# Substitutions in a nanobody directed at a Desulfosporinus SiaC family protein

Target, a SiaC family regulatory phosphoprotein domain-containing protein from Desulfosporosinus: MERLFIKESKSTPLVDFDSDKGLLVLKGQSYPEDPFAFFKPIIEWVKEYLASNPKTVSLEFTLTYINTSSSKCIMMLLDILEESFDKGLTIDLKWFCNEENEYEQECAQEFQEDYTFPFEIVLV

Starting binder, a 115-residue nanobody (VHH): EVQLVESGGGLVQTGDSLRLSCAASGSIIGAIAMAWFRQAPGKQRELVARVKKDGSTKYADFAKVRFTISRDTAKQTVYLQMSSLRPEDTAVYYCAVYTNTEVYWGQGTQVTVSS

Computed backbone of the complex, before any changes:
């Protein structure tokens, strides 16, 4: 399928979802005025991608700030991935956090607690 | 290294019950959950049930009524009680132990349900 690329802005992350590499990247901050409008095409892309039955998927998140509404949308995305994991998909997520920033680490840990697929918090 | 040993599989008839056991050898460091998966011929491996460290559980739709997952923390053992077995439940059943970065799998135990 076509690569999904959305350039980062002050309030929205870079989105680089590459089905050829099996690599899904989110990087930056997320507090858009309309979070559903921003994340809807992202979630729909992932649903279509997973419907093609990939064997493995890797995710790399570097999210320095996420507001509550963006967190809900990201949980919707990860819920879809967990369901595919439960049906045999091999998944790994690396969530990169600044080692000196406890807020970023606690945020990533809260997501990690909700999921059972391989989910590594990487301190950088 | 963790080794997982499943037992309790076998050939049974429709309507029968079976209890699967999975014992972990060695230390389970960083374990967050234990689970049962199954794989029928020609299908992908699928979750049957999972129990997290805090005791919370998740069941596949086909398992919610008929199967119960439980654990014995002292013995490092997870169980799957299966009731009202059907031919569609015929599969190799795998034990899994989850850490944040890895999933460890057992070798599997065959369950065959005849008409």
């Amino acid at each position: 399928m076509e690569r999904l690329f959305i350039k980062e802005s002050k309030s929205t992350p870079l989105v680089d979802f590459d089905s050829d590499k099996g690599l899904l990247v989110l990087k930056g901050q997320s507090y858009p005025e309309d979070p559903f409008a921003f994340f809807k095409p992202i979630i729909e892309w992932v649903k279509e991608y997973l419907a093609s039955n990939p064997k493995t998927v890797s995710l790399e998140f570097t999210l320095t700030y996420i507001n509550t509404s963006s967190s809900k949308c990201i949980m919707m995305l990860l819920d879809i991935l967990e369901e595919s994991f439960d049906k045999g998909l091999t998944i790994d997520l690396k969530w990169f956090c600044n080692e000196e920033n406890e807020y970023e680490q606690e945020c990533a840990q809260e997501f990690q607690e909700d999921y059972t697929f391989p989910f590594e918090i990487v301190l950088v | 290294e963790v080794q997982l040993v499943e037992s309790g599989g076998g050939l049974v008839q429709t309507g029968d019950s079976l209890r699967l056991s999975c014992a972990a050898s060695g230390s389970i460091i960083g374990a967050i959950a234990m689970a049962w998966f199954r794989q029928a011929p020609g299908k992908q491996r699928e979750l049957v049930a999972r129990v997290k460290k805090d005791g919370s559980t998740k069941y596949a739709d086909f398992a919610k009524v008929r199967f119960t997952i439980s654990r014995d923390t002292a013995k490092q053992t997870v169980y799957l009680q299966m009731s009202s077995l059907r031919p569609e439940d015929t599969a190799v059943y795998y034990c899994a132990v989850y850490t944040n970065t890895e999933v460890y799998w057992g070798q599997g135990t065959q369950v065959t349900v005849s008409s």

The site on the target combined helical residues, including Glu82, Phe85, Asp86 and Gln112, with loop residues Gly88, Thr116 and Pro118 and strand residues Phe119 and Glu120. The binder's CDR2 residues Arg50 and Lys58 formed salt bridges with the acidic patch around target Asp86, while framework residues Phe37, Arg45 and Leu47 met target Asp86 and Gly88. CDR3 lay across the surface from target Phe85 to Glu120.

Numbering is sequential along each chain and follows no antibody scheme. All structures were computed, so every effect on binding is a prediction, not a measurement. Each design was made from and compared with the reference, the best design up to that point.

## CDR3 and the central salt bridges

N100P was predicted to make the binder bind far worse. Binder Asn100 had rested against target Gln112 and shared a backbone hydrogen bond with target Phe119, whereas the variant could not be placed reliably. Proline restricts the backbone and may have been hard to accommodate in this version of CDR3, but the cause remained uncertain.

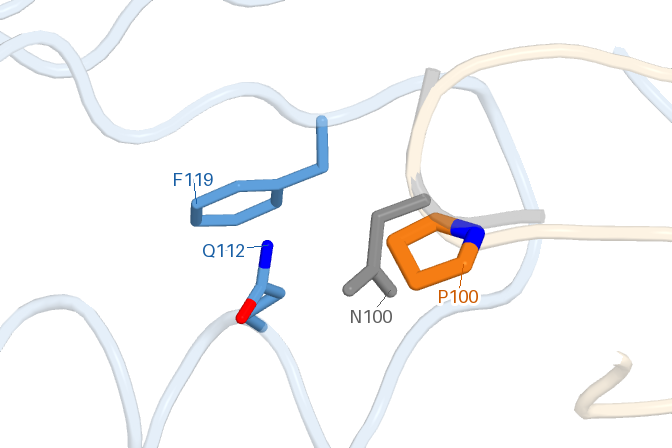
N100P is shown with the old side chain in gray, the new one in orange, and target Gln112 and Phe119 in blue. The close-ups each come from a single predicted structure, whose polar contacts are dashed; the text follows the consensus of the predictions, so the two can differ.

The R50H/N100V variant was modelled as binding much less strongly than the reference, still the starting design. It found no dependable position on the target. Histidine is shorter than arginine and mostly neutral, so it probably could not replace the salt bridges from binder Arg50 to target Glu82 and Asp86. Its effect could not be separated from that of the valine in CDR3.

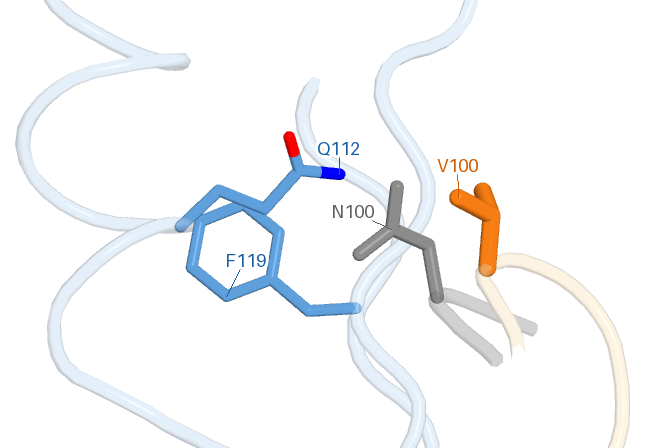
N100V is shown near target Gln112 and Phe119, with the variant laid onto the earlier design's pose.

Relative to the reference, Y98F was predicted to favor complex formation, and it was carried forward. Binder residue 98 lay against target Phe85 and Thr116 both before and after, so the contacts did not account for the gain. The substitution removed only a hydroxyl group, which may have been costly to shield from water without a hydrogen-bond partner.

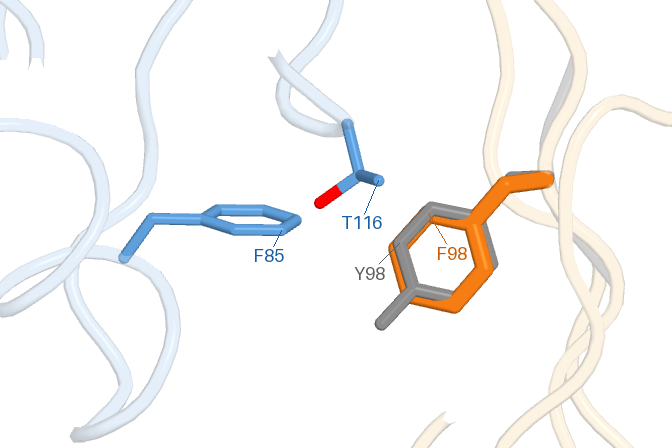
Y98F is shown beside target Phe85 and Thr116.

## CDR1, CDR2 and the surface around target Thr116

In the model, A31L rendered the binder less sticky toward the target, and it was not kept. Neither alanine nor leucine made a lasting contact from this CDR1 position. Elsewhere, binder Asn100 exchanged its backbone hydrogen bond to target Phe119 for one to Gln112, binder Thr101 left target Glu120, and binder Lys52 reached the backbone of target Asp114. The larger side chain may have acted indirectly by displacing neighboring loops.

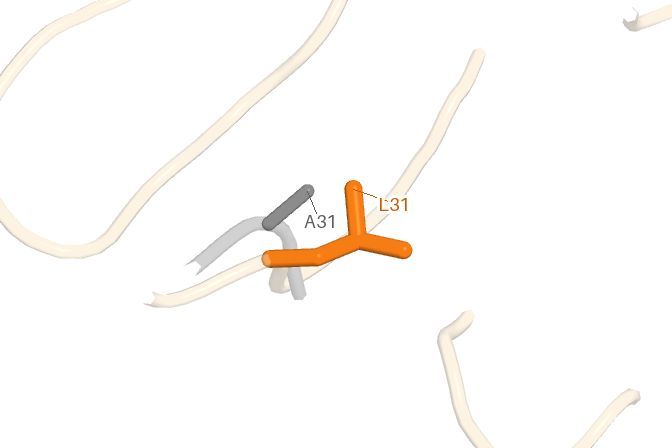
A31L is shown with the old binder laid onto the new pose and no target residue near enough to be drawn.

The prediction for R50K was that binding fell sharply, so arginine stayed. Binder Lys50 still formed salt bridges with target Glu82 and Asp86, but it hydrogen-bonded to target Thr116 where arginine had packed against it. The backbone bond between binder Arg45 and target Gly88 also disappeared. Positive charge alone appeared insufficient, perhaps because arginine's broad, flat guanidinium group can span the carboxylates while also offering a packing surface.

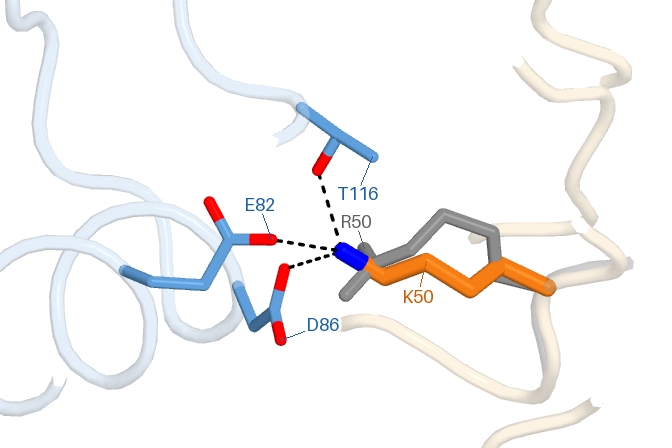
R50K is shown with target Glu82, Asp86 and Thr116.

With F98W, the computed complex seemed far more loosely bound, and the reference was unchanged. Binder Phe98 had fitted against target Phe85 and Thr116, but the tryptophan variant gave no trustworthy arrangement. The larger indole ring may have exceeded the space available.

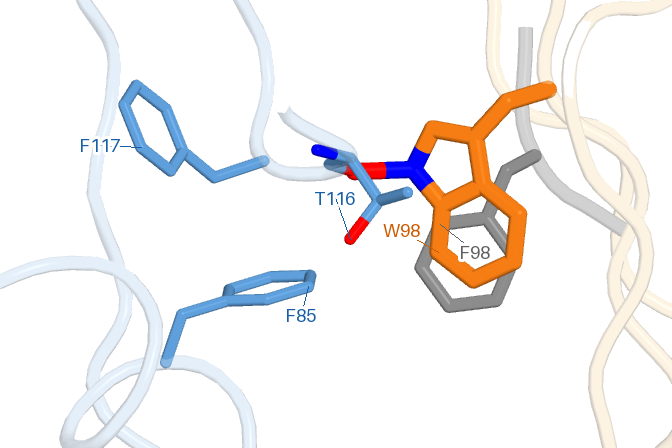
F98W is shown with target Phe85, Thr116 and Phe117.

I32V/F98R was predicted to make the binder bind better, and both substitutions entered the reference. Binder Arg98 gave up the contact with target Phe85, stayed against Thr116, and hydrogen-bonded to the target backbone at Gln112 and Tyr115. Binder Val32 settled against target Glu113, where isoleucine had only grazed target Tyr115 and Thr116. Binder Ala33, Phe37 and Lys52 gained contacts with target Thr116, Phe85 and Asp114, respectively, while binder Asn100 and Thr101 lost theirs. Arginine is well suited to donating hydrogen bonds to backbone carbonyls, but neither substitution could be credited alone.

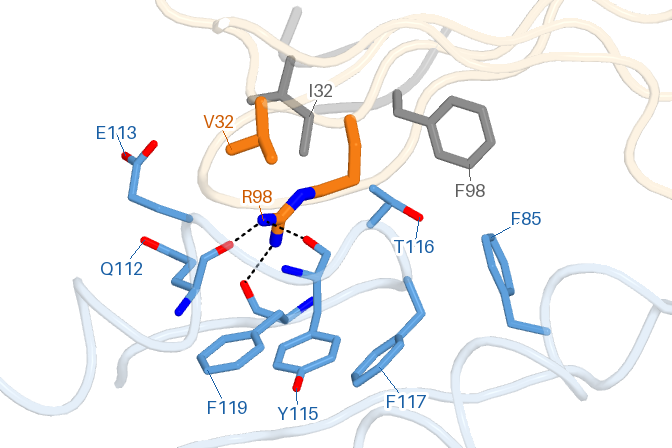
I32V/F98R is shown among target residues including Phe85, Gln112, Glu113, Tyr115 and Thr116.

The R50F/K52L variant was expected to bind much less strongly than the new reference and was dropped. Binder Arg50 had engaged target Glu82, Asp86 and Thr116, and binder Lys52 had bonded to the backbone of target Asp114. With both replaced, no reliable complex emerged. Hydrophobic side chains could supply none of those polar interactions and probably suited this acidic surface poorly.

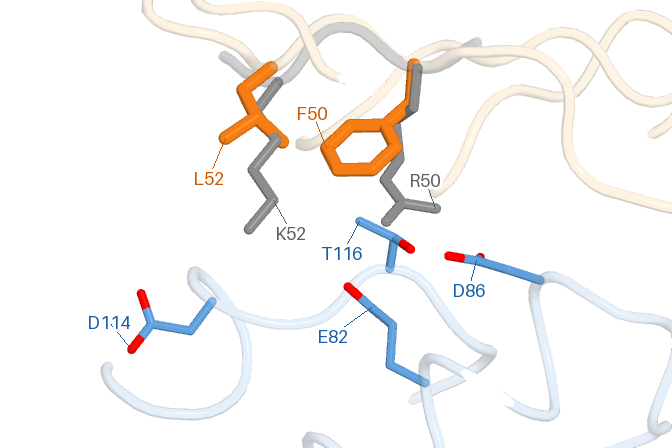
R50F/K52L is shown laid onto the earlier design's pose, with target Glu82, Asp86, Asp114 and Thr116.

Relative to the reference, R98I seemed to favor complex formation in the model, and it was carried forward alongside I32V. Binder Ile98 packed against target Phe85 in place of arginine's contacts with target Gln112, Tyr115 and Thr116, and the binder shifted. Its Asn100 regained the backbone bond to target Phe119, and its Thr101 returned to target Glu120. Binder Lys52 moved from target Asp114 to Thr116, while the recently gained contacts of binder Ala33 and Phe37 were lost. A compact hydrophobic side chain may have let CDR3 reach target Phe85 and the strand at the same time.

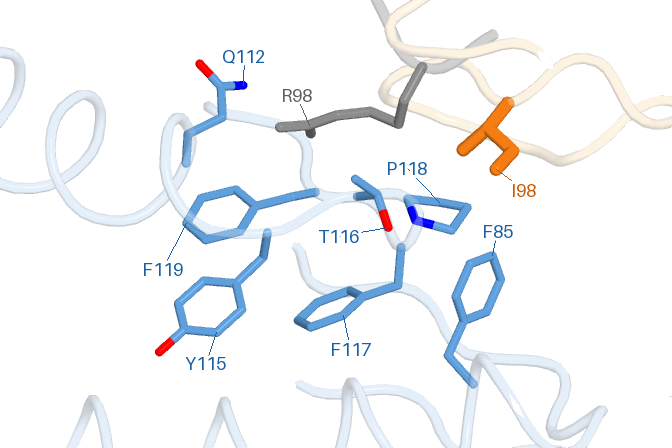
R98I is shown among target residues including Phe85, Gln112, Tyr115, Thr116 and Phe119.

For R50E, predicted binding was steeply down, and the reference stood. Binder Glu50 preserved the packing and hydrogen bond with target Thr116, but it lost the salt bridges to target Glu82 and Asp86 and brought a negative charge close to Glu82. A new salt bridge from binder Lys58 to target Glu82 apparently could not offset the lost attraction and likely repulsion.

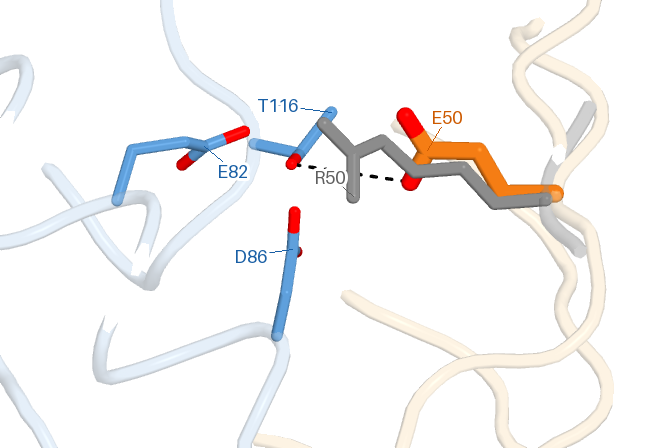
R50E is shown with target Glu82, Asp86 and Thr116.

## The target strand and the rim of the site

With V103A, the modelled complex seemed more loosely bound, so valine was retained. Binder Val103 had nestled against target Phe85 and Pro118, whereas alanine only brushed Pro118. The shorter side chain probably left this hydrophobic patch poorly covered.

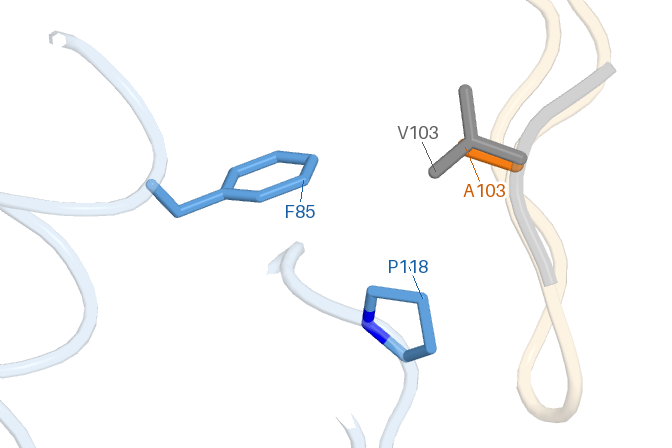
V103A is shown beside target Phe85 and Pro118.

N100P/T101S was predicted to make little difference to binding and was not adopted. Binder Pro100 kept a backbone hydrogen bond with target Phe119, presumably through its carbonyl since proline lacks an amide hydrogen, and replaced the bond to target Glu120 with packing. Binder Ser101 only skimmed target Pro118 and Glu120, losing threonine's firmer contact with the latter, while binder Phe37 reached target Phe85. The contrast with N100P in the starting design suggested that tolerance of proline depended on its surroundings, which now differed at binder positions 32, 98 and 101.

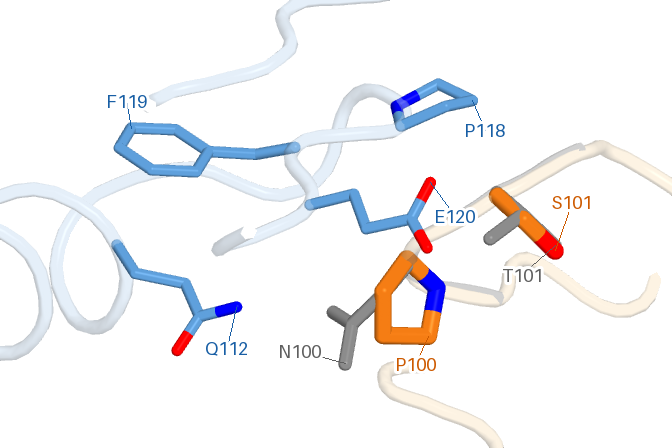
N100P/T101S is shown with target Gln112, Pro118, Phe119 and Glu120.

As computed, K52I rendered the binder about as sticky as before, and the reference was kept. Binder Lys52 had hydrogen-bonded to the backbone of target Glu113 and leaned on Thr116. Isoleucine scarcely reached target Thr116, and the hydrogen bond from binder Arg50 to that residue was also lost. These bonds apparently contributed little overall, perhaps because water could replace them.

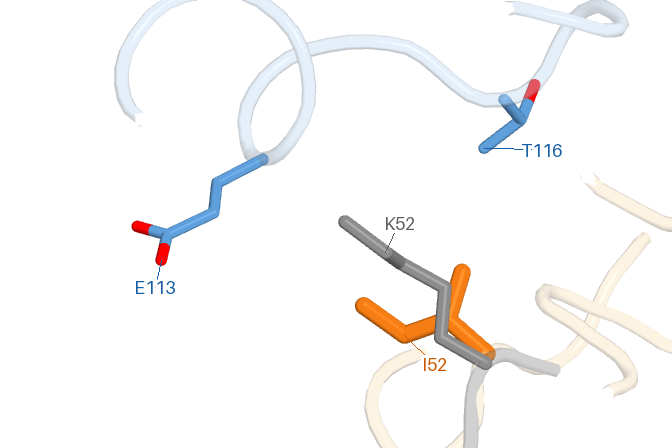
K52I is shown near target Glu113 and Thr116.

For T101K, predicted binding was flat, and threonine stayed. Binder Lys101 maintained the packing against target Glu120 and added a salt bridge to it, while binder Gln44 gained a hydrogen bond to target Asn53. The added contacts brought no evident benefit, possibly because a surface ion pair barely repays the cost of ordering and desolvating a flexible lysine.

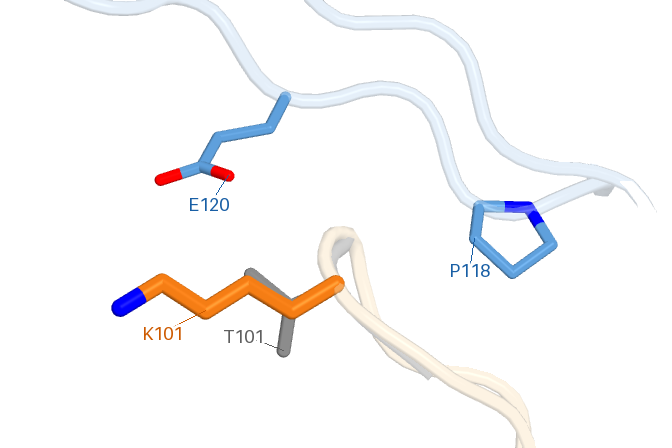
T101K is shown beside target Pro118 and Glu120.

With K52V/N100H, the predicted complex seemed about as tightly bound, and neither substitution was carried forward. Binder Val52 lost the bond to target Glu113 and made only glancing contact with Thr116. Binder His100 preserved the backbone pairing with target Phe119 and Glu120, added a hydrogen bond to the Phe119 backbone, and lay against target Gln112. Binder Gln44 again reached target Asn53. Gains and losses may have cancelled, although the neutral result for K52I suggested that both were small.

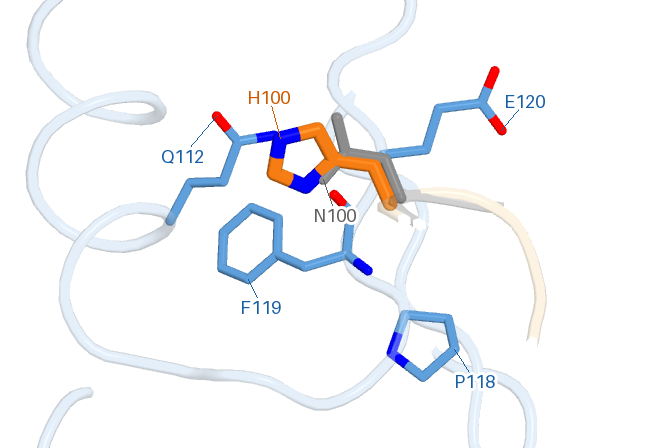
N100H is shown with target Gln112, Pro118, Phe119 and Glu120.

K52Q was predicted to leave binding essentially unchanged, and lysine was retained. Binder Gln52 hydrogen-bonded to target Thr116 instead of the Glu113 backbone, and binder Ile98 gained contact with target Thr116. Charged, polar and hydrophobic residues had now fared alike at position 52, implying that the interface depended little on this side chain.

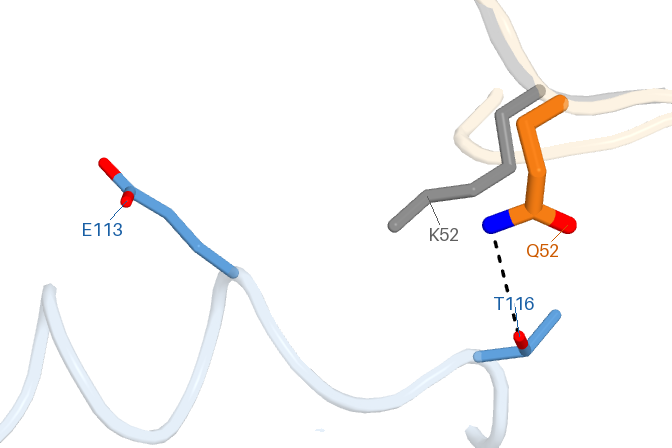
K52Q is shown near target Glu113 and Thr116.

The N100A/V103Y variant was modelled as binding far less strongly than the reference and was not kept. Binder Ala100 held the backbone bond to target Phe119 but lost the one to Glu120. Binder Tyr103 still covered target Phe85 and Pro118, and it extended to target Thr90 and hydrogen-bonded to the backbone of target Ile91. The contacts did not readily explain so large a loss. The bulky ring may have strained the seating of CDR3, but neither substitution was tested alone.

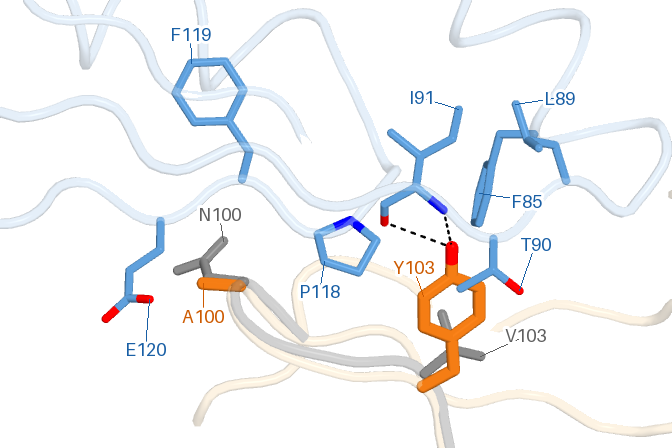
N100A/V103Y is shown among target residues including Phe85, Thr90, Ile91, Pro118, Phe119 and Glu120.

## The interface as a whole

The best design carried I32V/Y98I relative to the starting nanobody and was predicted to bind far better than it.

Final sequence: EVQLVESGGGLVQTGDSLRLSCAASGSIIGAVAMAWFRQAPGKQRELVARVKKDGSTKYADFAKVRFTISRDTAKQTVYLQMSSLRPEDTAVYYCAVITNTEVYWGQGTQVTVSS

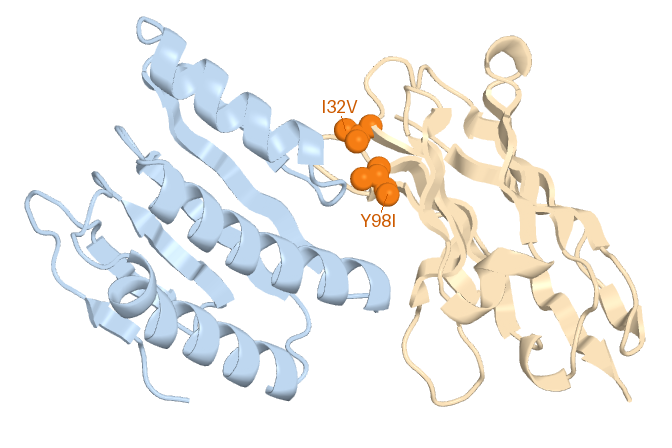
The final complex is shown with the target in pale blue, the binder in pale orange, and the side chains changed by I32V/Y98I as orange spheres.

The predictions favored a binder that met the target's acidic helix with arginine and its neighboring hydrophobic patch with compact, branched side chains. Binder Arg50 bridged target Glu82 and Asp86 while contacting Thr116, and even lysine was a poor replacement. Binder Ile98 and Val103 covered target Phe85, with Val103 also reaching Pro118. Binder Val32 ended against target Thr116, although its own contribution was never isolated. Binder Phe37, Arg45, Leu47 and Lys58 completed the contacts around target Asp86 and Gly88 but were not varied.

At the target strand, the favored design paired the backbone of binder residue 100 with target Phe119 and Glu120. Once Val32 and Ile98 were in place, binder positions 52, 100 and 101 accepted several side chains, and extra polar contacts there brought no predicted gain. The predictions argued against replacing binder Arg50, placing tryptophan at 98 or leucine at 31, and shrinking 103 to alanine. They also advised caution with tyrosine at 103, tested only alongside N100A, and with proline at 100 in the starting background.